Researcher: The target is a cathepsin L1-like protein from Endopterygota: MVIHPKAGDCKYQERLSVANITSWTILPARDERALEAAVATIGPIAASVNASPKTFQLYHSGVYDDPACTSDKVNHAMLIVGYTKNAWILKNWWGTGWGEDGYMRLRKGKNRCGIANYAGYAKI

The starting minibinder is: MWRLLQYDRDDDGREQWIFYDEELNARMEVFRFKDRGGRWRYAAMVFYYDDDGDVRQIEMFFFDYFRQ

Computed backbone of the complex, before any changes:
């Protein structure tokens, strides 16, 4: 089932609304090189991740690389704000008590947690 | 009907909303962030669940304004 964006569909409580739905680009699936280039040239990228593993939910610090965080599903949205040689830098919204002040460093190069499965940005 | 489950705002003004719609069996995550040019943008990602609780489909879209 596919839901197309339109005006008025975002009535989340009484009369929530969305204006000016913009063009966007979805990056090539499972292609972390394309994702890296996009972060470097576009800026923040909306991404989905597999947040199901308990170790993800209890993440405290370090470069997260639990093999249980597989790429066969994604179920949570995060924002890629940058990267290092060995990690993606992700913003989560579970409070500053989760992770590194609300951020995760996620192992780069293995499509860990499906980070490259479904990611995109708005065209200007 | 989308119902608000969670709201969060950080010190930099980034925001997130989580909504759920029982008829669609779907969770929508909307977040507000600043792009490289300093402009505020919104993104939404909608996760549709099957009866087993697995995500069967995802949609993503972007917009300039969000009122609640």
């Amino acid at each position: 089932m596919v839901i197309h964006p339109k005006a008025g569909d975002c009535k989340y409580q009484e009369r929530l609304s969305v204006a000016n739905i913009t063009s966007w680009t979805i990056l090539p699936a499972r292609d972390e090189r394309a994702l890296e280039a996009a972060v470097a040239t576009i800026g923040p990228i909306a991404a989905s991740v597999n947040a199901s593993p308990k170790t993800f939910q209890l993440y405290h610090s370090g470069v997260y690389d639990d093999p249980a965080c597989t790429s066969d599903k994604v179920n949570h949205a995060m924002l890629i704000v940058g990267y290092t040689k060995n990690a993606w830098i992700l913003k989560n919204w579970w409070g500053t008590g989760w992770g590194e002040d609300g951020y995760m460093r996620l192992r780069k190069g293995k499509n860990r947690c499906g980070i490259a499965n479904y990611a995109g940005y708005a065209k200007i | 009907m989308w119902r608000l489950l969670q709201y969060d705002r950080d010190d930099d003004g980034r925001e997130q909303w989580i909504f759920y719609d029982e008829e669609l069996n779907a969770r929508m995550e909307v977040f507000r962030f600043k792009d490289r040019g300093g402009r505020w943008r919104y993104a939404a990602m909608v996760f549709y669940y099957d009866d087993d609780g697995d995500v069967r489909q995802i949609e993503m879209f972007f917009f300039d304004y969000f009122r609640q």

Modeller: All structures and binding outcomes here are computed predictions, not measurements.

Researcher: The first design makes M45H and I58V in the binder. M45 lies against target A46, A47, S48 and A77, and I58 against target Y118. What happens?

Modeller: The pair is predicted to be helpful, and this design becomes the parent for further mutations. H45 keeps those neighbours and adds hydrogen bonds to target S48 and the A47 backbone, while V58 still meets Y118. Histidine may suit this partly polar patch, though neither mutation can be credited alone.

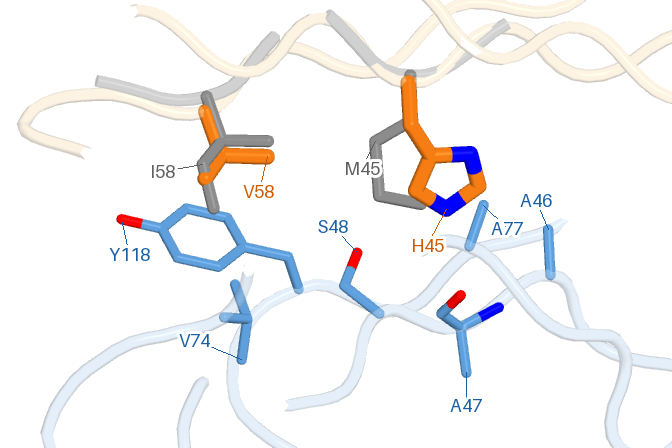
M45H and I58V, with old side chains gray, new ones orange, and target residues including A47, S48 and Y118 blue. Dashes in these pictures mark polar contacts in a single prediction; a bond that most other predictions lack is treated as absent in the text.

Researcher: What about D8I with M60V? D8 grazes target W93, and M60 rests on target I26, A46, Y118 and A119.

Modeller: That design is far less likely to bind, by the model. I8 settles against W93, but V60 reaches only I26, and the binder shifts. Valine is probably too short to span this hydrophobic patch, although D8I could share the blame.

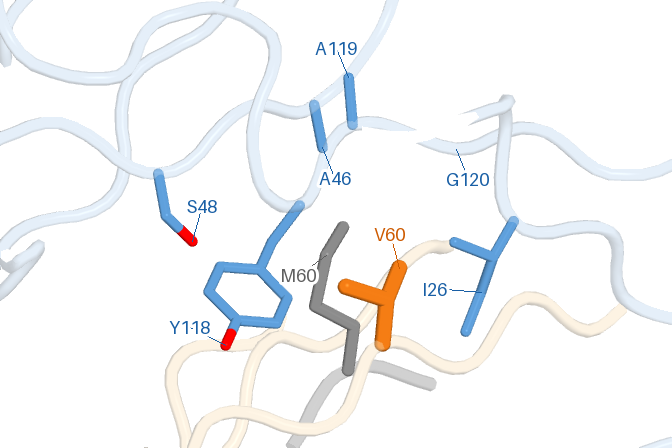
M60V beside target I26, A46, Y118 and A119.

Researcher: Next come R14P and F62D. R14 lies against target K91 and W93 and hydrogen-bonds to Y103. F62 contacts target W24, A46 and G120 through A122, and pairs with the T22 backbone.

Modeller: Together they are predicted to be harmful. P14 meets target L79 and W93 without the Y103 bond, and D62 keeps only W24 in a shifted pose. Proline may disturb its strand, and aspartate may be a poor match for a largely nonpolar surface.

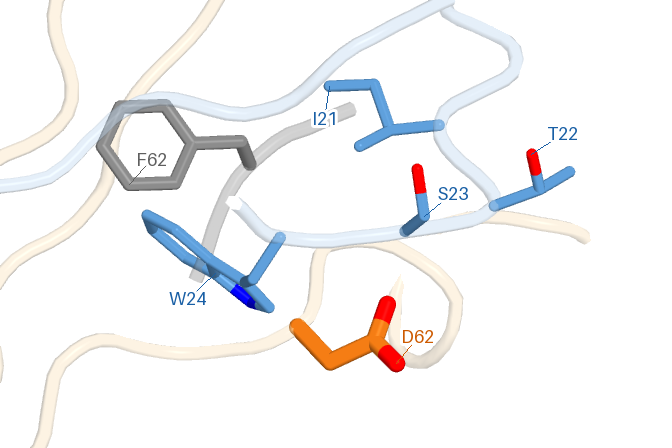
F62D near target T22 and W24, with the parent overlaid on the variant's pose.

Researcher: How does M60F fare, where methionine touches target I26, A46, Y118 and A119?

Modeller: By the model, binding is less likely. F60 trades target A46 for G120, and binder H45 also loses A46. A rigid ring may fit here less well than flexible methionine.

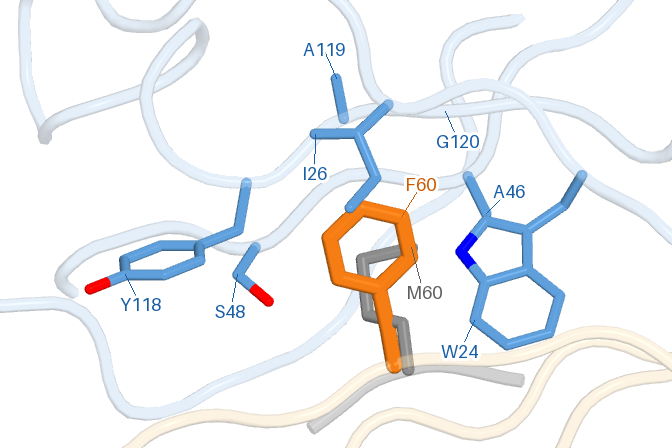
M60F among target I26, A46, Y118 and G120.

Researcher: And R67K? R67 shares a backbone hydrogen bond with target S17.

Modeller: It is predicted to be harmless, with no gain, so the parent stays. K67 makes the same bond, as might be expected for a contact that uses no side chain.

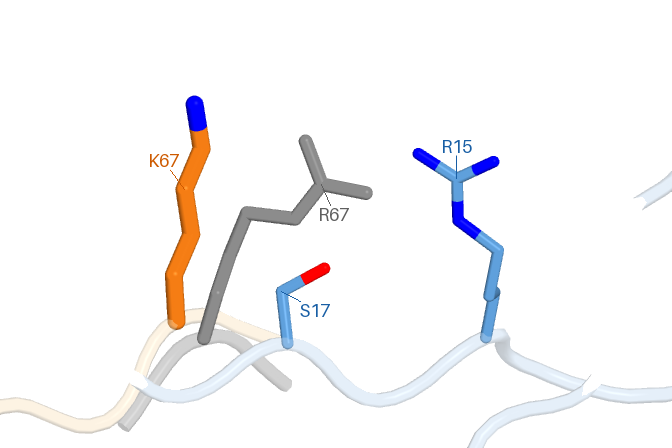
R67K beside target R15 and S17.

Researcher: Take M1R with D64H. Binder M1 only brushes target K6, while D64 lies against target N20 and pairs with the A19 and N20 backbones.

Modeller: The combination is predicted to be very harmful. The binder cannot be placed reliably, so there are no new contacts to interpret, and this design cannot separate the two mutations.

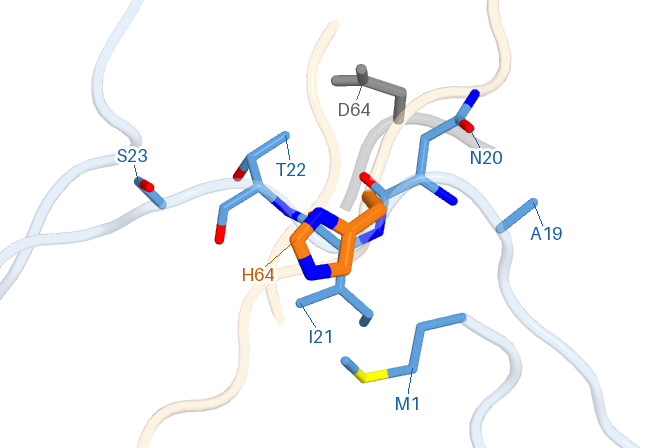
D64H near target A19 and N20, with the variant overlaid on the parent's pose.

Researcher: What of F62W and F63T? F62 occupies the patch around target W24 and Y121, and F63 touches target V18 and I21.

Modeller: The design is about as likely to bind as the parent, by the model, and is not kept. The pose shifts, with W62 retaining most of the packing and hydrogen-bonding to the target G120 backbone. T63 merely grazes target I3. A gain at one position may offset a loss at the other.

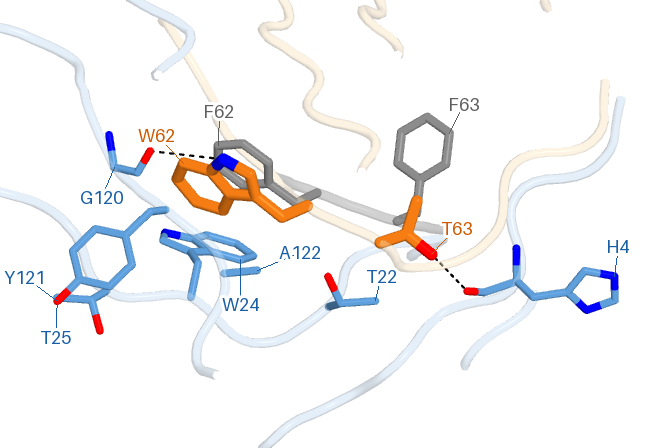
F62W and F63T with target W24, G120, Y121 and A122.

Researcher: Now M1Q with Q16M. Binder M1 has its light contact with target K6, and Q16 leans on target W93.

Modeller: This pair is predicted to be harmful. Q1 gains a backbone hydrogen bond with target G8, and M16 still meets W93, so the contacts do not explain the decline.

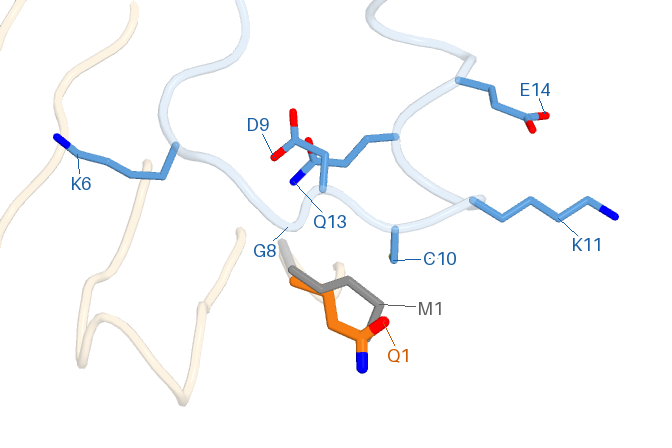
M1Q near target K6, G8 and K11.

Researcher: Does D8E matter, given that D8 skims target W93?

Modeller: It is predicted to be harmless and is not carried forward. E8 keeps the charge and is just as marginal a contact, which probably explains why little changes.

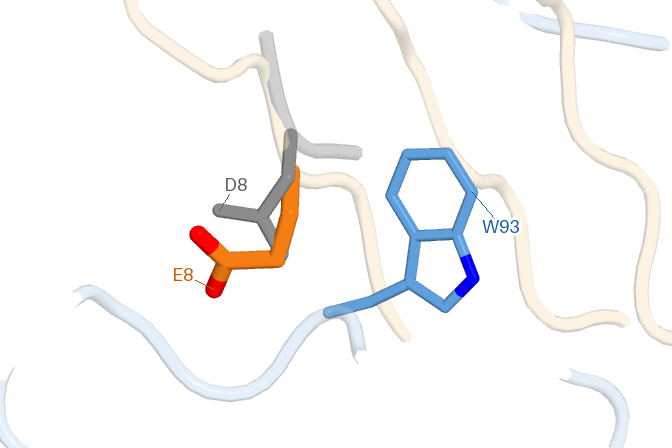
D8E beside target W93.

Researcher: And Q68R, at the binder's tail? Q68 lightly touches target E14 and R15.

Modeller: By the model, binding is about equally likely, and the parent stands. R68 finds no lasting partner, suggesting that this end residue contributes little.

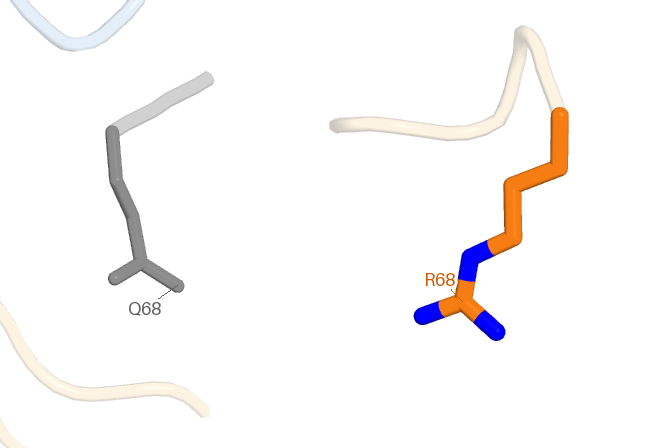
Q68R with the parent overlaid on the variant's pose and no target residue near enough to draw.

Researcher: What does M1R do alone, replacing the methionine that brushes target K6?

Modeller: It makes binding far less likely, by the model. The binder adopts a different pose, and R1 has no stable target contact. M1R could therefore account for the earlier result with D64H, though so faint an original contact does not explain why.

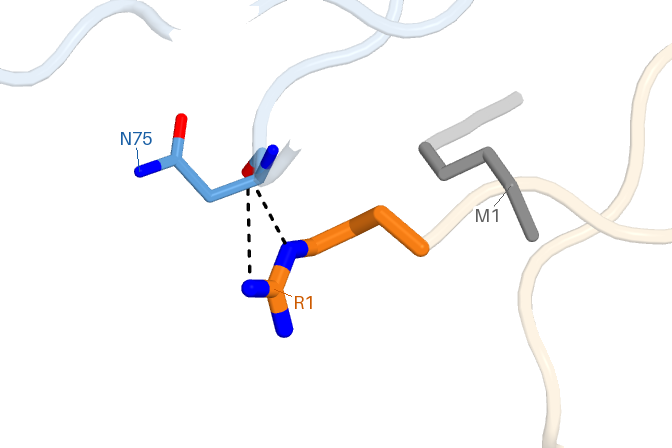
M1R and target N75, with the parent overlaid on the variant's pose.

Researcher: And M1N, putting a small, uncharged amide at that spot by target K6?

Modeller: That is also predicted to be very harmful, and no dependable pose emerges. Added positive charge thus seems insufficient to explain this position's sensitivity.

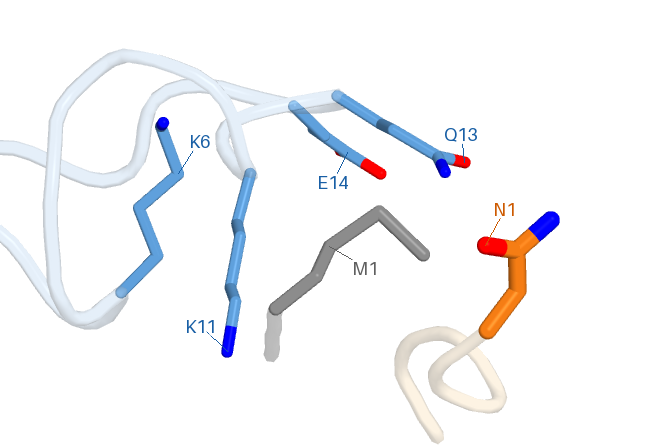
M1N near target K6, K11, Q13 and E14, overlaid on the parent's pose.

Researcher: How about Q16M alone, where glutamine rests against target W93?

Modeller: It is predicted to be harmless, leaving the parent in place. M16 also lies against W93, so either side chain seems able to cover the ring. That points to M1Q as the likely problem in the earlier pair.

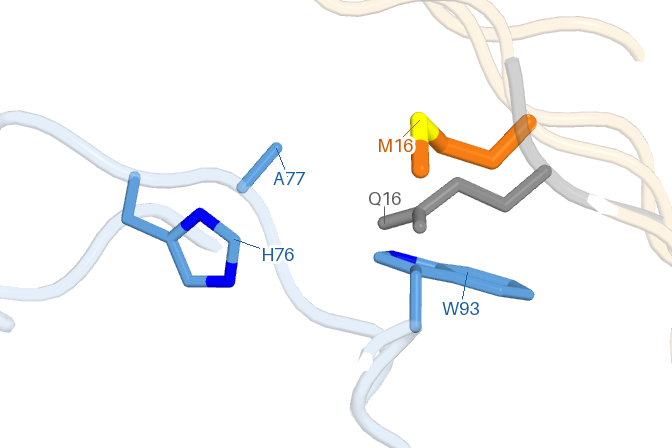
Q16M with target H76, A77 and W93.

Researcher: Next are M1I and E29K. Binder M1 grazes target K6, while E29 contacts target H76 and A77, hydrogen-bonding to H76 and the A77 backbone.

Modeller: This design is far less likely to bind, by the model, and its placement is uncertain. Lysine reverses the charge and cannot accept hydrogen bonds as glutamate does. However, losing binder M1 might be enough by itself.

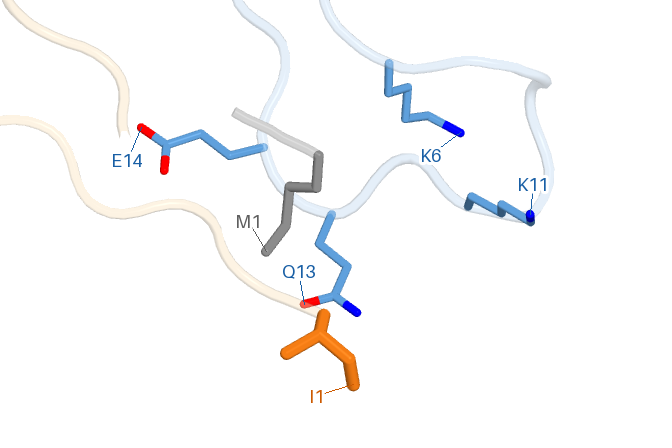
M1I near target K6, K11, Q13 and E14, overlaid on the parent's pose.

Researcher: What about E23D? E23 sits in a binder loop without a consistent target contact.

Modeller: The mutation is predicted to be harmless and is not retained. D23 has no regular partner either, so shortening the side chain probably costs nothing.

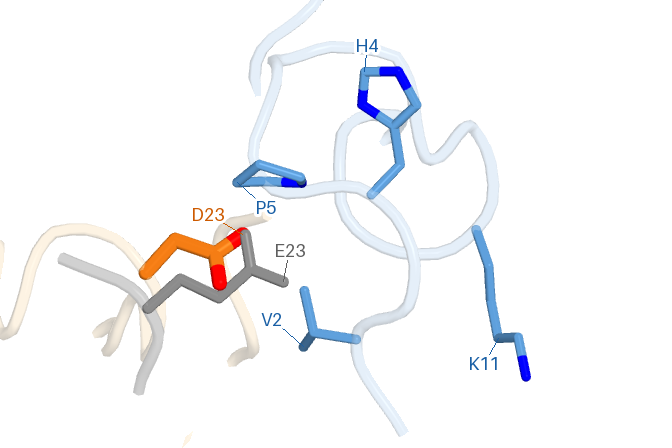
E23D with target V2, H4, P5 and K11.

Researcher: Suppose M60F comes with D64K. M60 covers the patch around target I26 and Y118, and D64 pairs with the backbones of target A19 and N20.

Modeller: Binding becomes less likely, by the model. F60 again lacks target A46, and K64 only skims A19 and N20, without the backbone bonds. M60F is already unfavourable alone, so the share due to D64K is unclear.

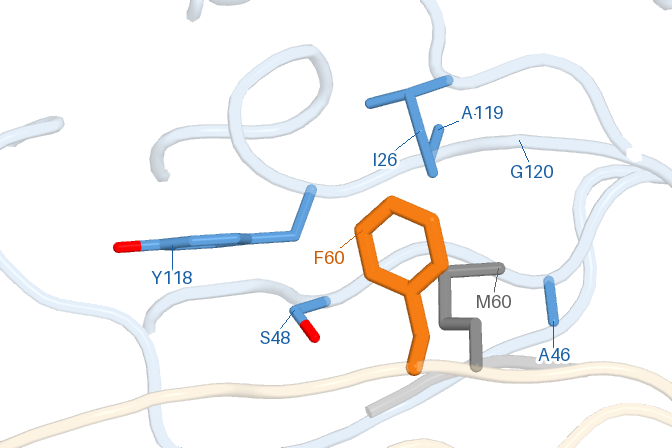
M60F beside target I26, A46, Y118 and A119.

Researcher: And Y49H with V58E? Y49 just reaches target N75, and V58 sits against target Y118.

Modeller: They are predicted to be harmful. H49 has no steady partner, while E58 keeps Y118 and hydrogen-bonds to target S48. The binder shifts, losing the salt bridge from its D10 to target K91. The new bond may not repay the cost of partly burying a charge, but Y49H could also contribute.

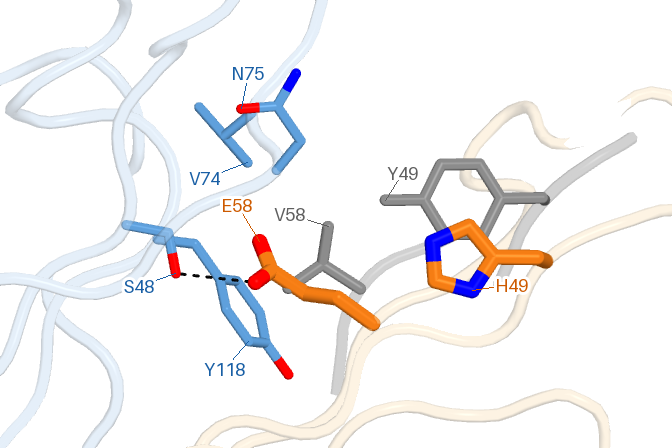
V58E and Y49H with target S48, V74, N75 and Y118.

Researcher: What happens with F63Y, where phenylalanine lies against target V18 and I21?

Modeller: It is predicted to be helpful, and this design becomes the parent. Y63 meets target Y12 instead, and the pose shifts. Binder D35 and R36 gain contacts with target I42, while binder F31 loses target L79. Tyrosine's hydroxyl may favour a more exposed position for the ring, and the benefit could come from the wider rearrangement.

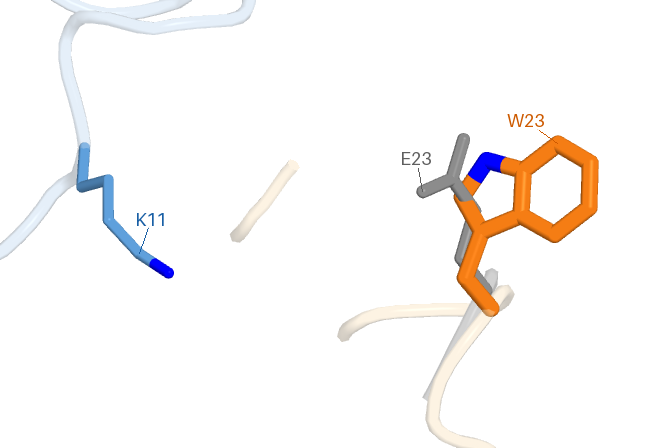
E23W beside target K11.

Researcher: Which design is best overall?

Modeller: One design belongs before F63Y in the order: E23W, made on the parent carrying M45H and I58V, where binder E23 has no consistent target contact. It is predicted to be harmless and is not kept. W23 finds no lasting partner, so this loop position seems to tolerate bulk. F63Y follows it on that same parent, with the predicted benefit just described.

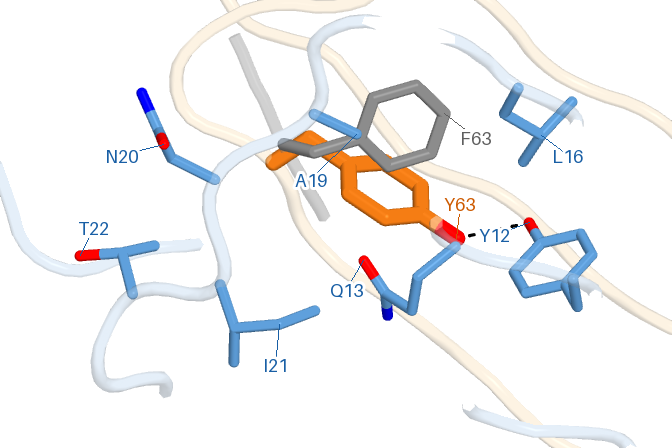
F63Y with target Y12, L16 and I21.

Researcher: So what is the resulting sequence?

Modeller: The best design carries M45H, I58V and F63Y, and by the model it is far more likely to bind than the start: MWRLLQYDRDDDGREQWIFYDEELNARMEVFRFKDRGGRWRYAAHVFYYDDDGDVRQVEMFFYDYFRQ

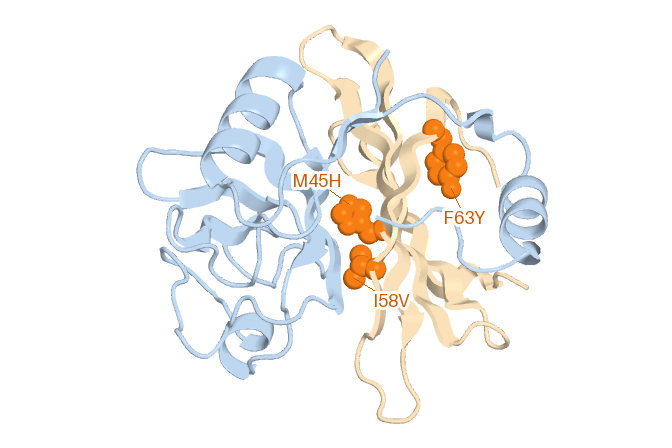
The final complex, with the target pale blue, the binder pale orange, and the M45H, I58V and F63Y side chains as orange spheres.

Researcher: What does this target want from a binder?

Modeller: The predictions favour a sheet of nonpolar side chains with a few well-placed hydrogen bonds. Binder H45 bonds to target S48, and V58 meets target Y118, a combination favoured as a pair. Binder position 60 prefers flexible methionine against target I26 and Y118. Position 62 appears to suit an aromatic ring by target W24 and Y121, and position 63 prefers tyrosine, near target Y12.

Binder F31, F33 and F47 add packing, and R36 bonds to the target backbone, though none is varied. Binder E29 bonds to target H76 and A77, but its role is not isolated.

The predictions argue against replacing binder M1, for unexplained reasons, and against phenylalanine at 60. With less certainty, because they come in pairs, they also disfavour valine at 60, acids at 58 or 62, proline at 14 and lysine at 29.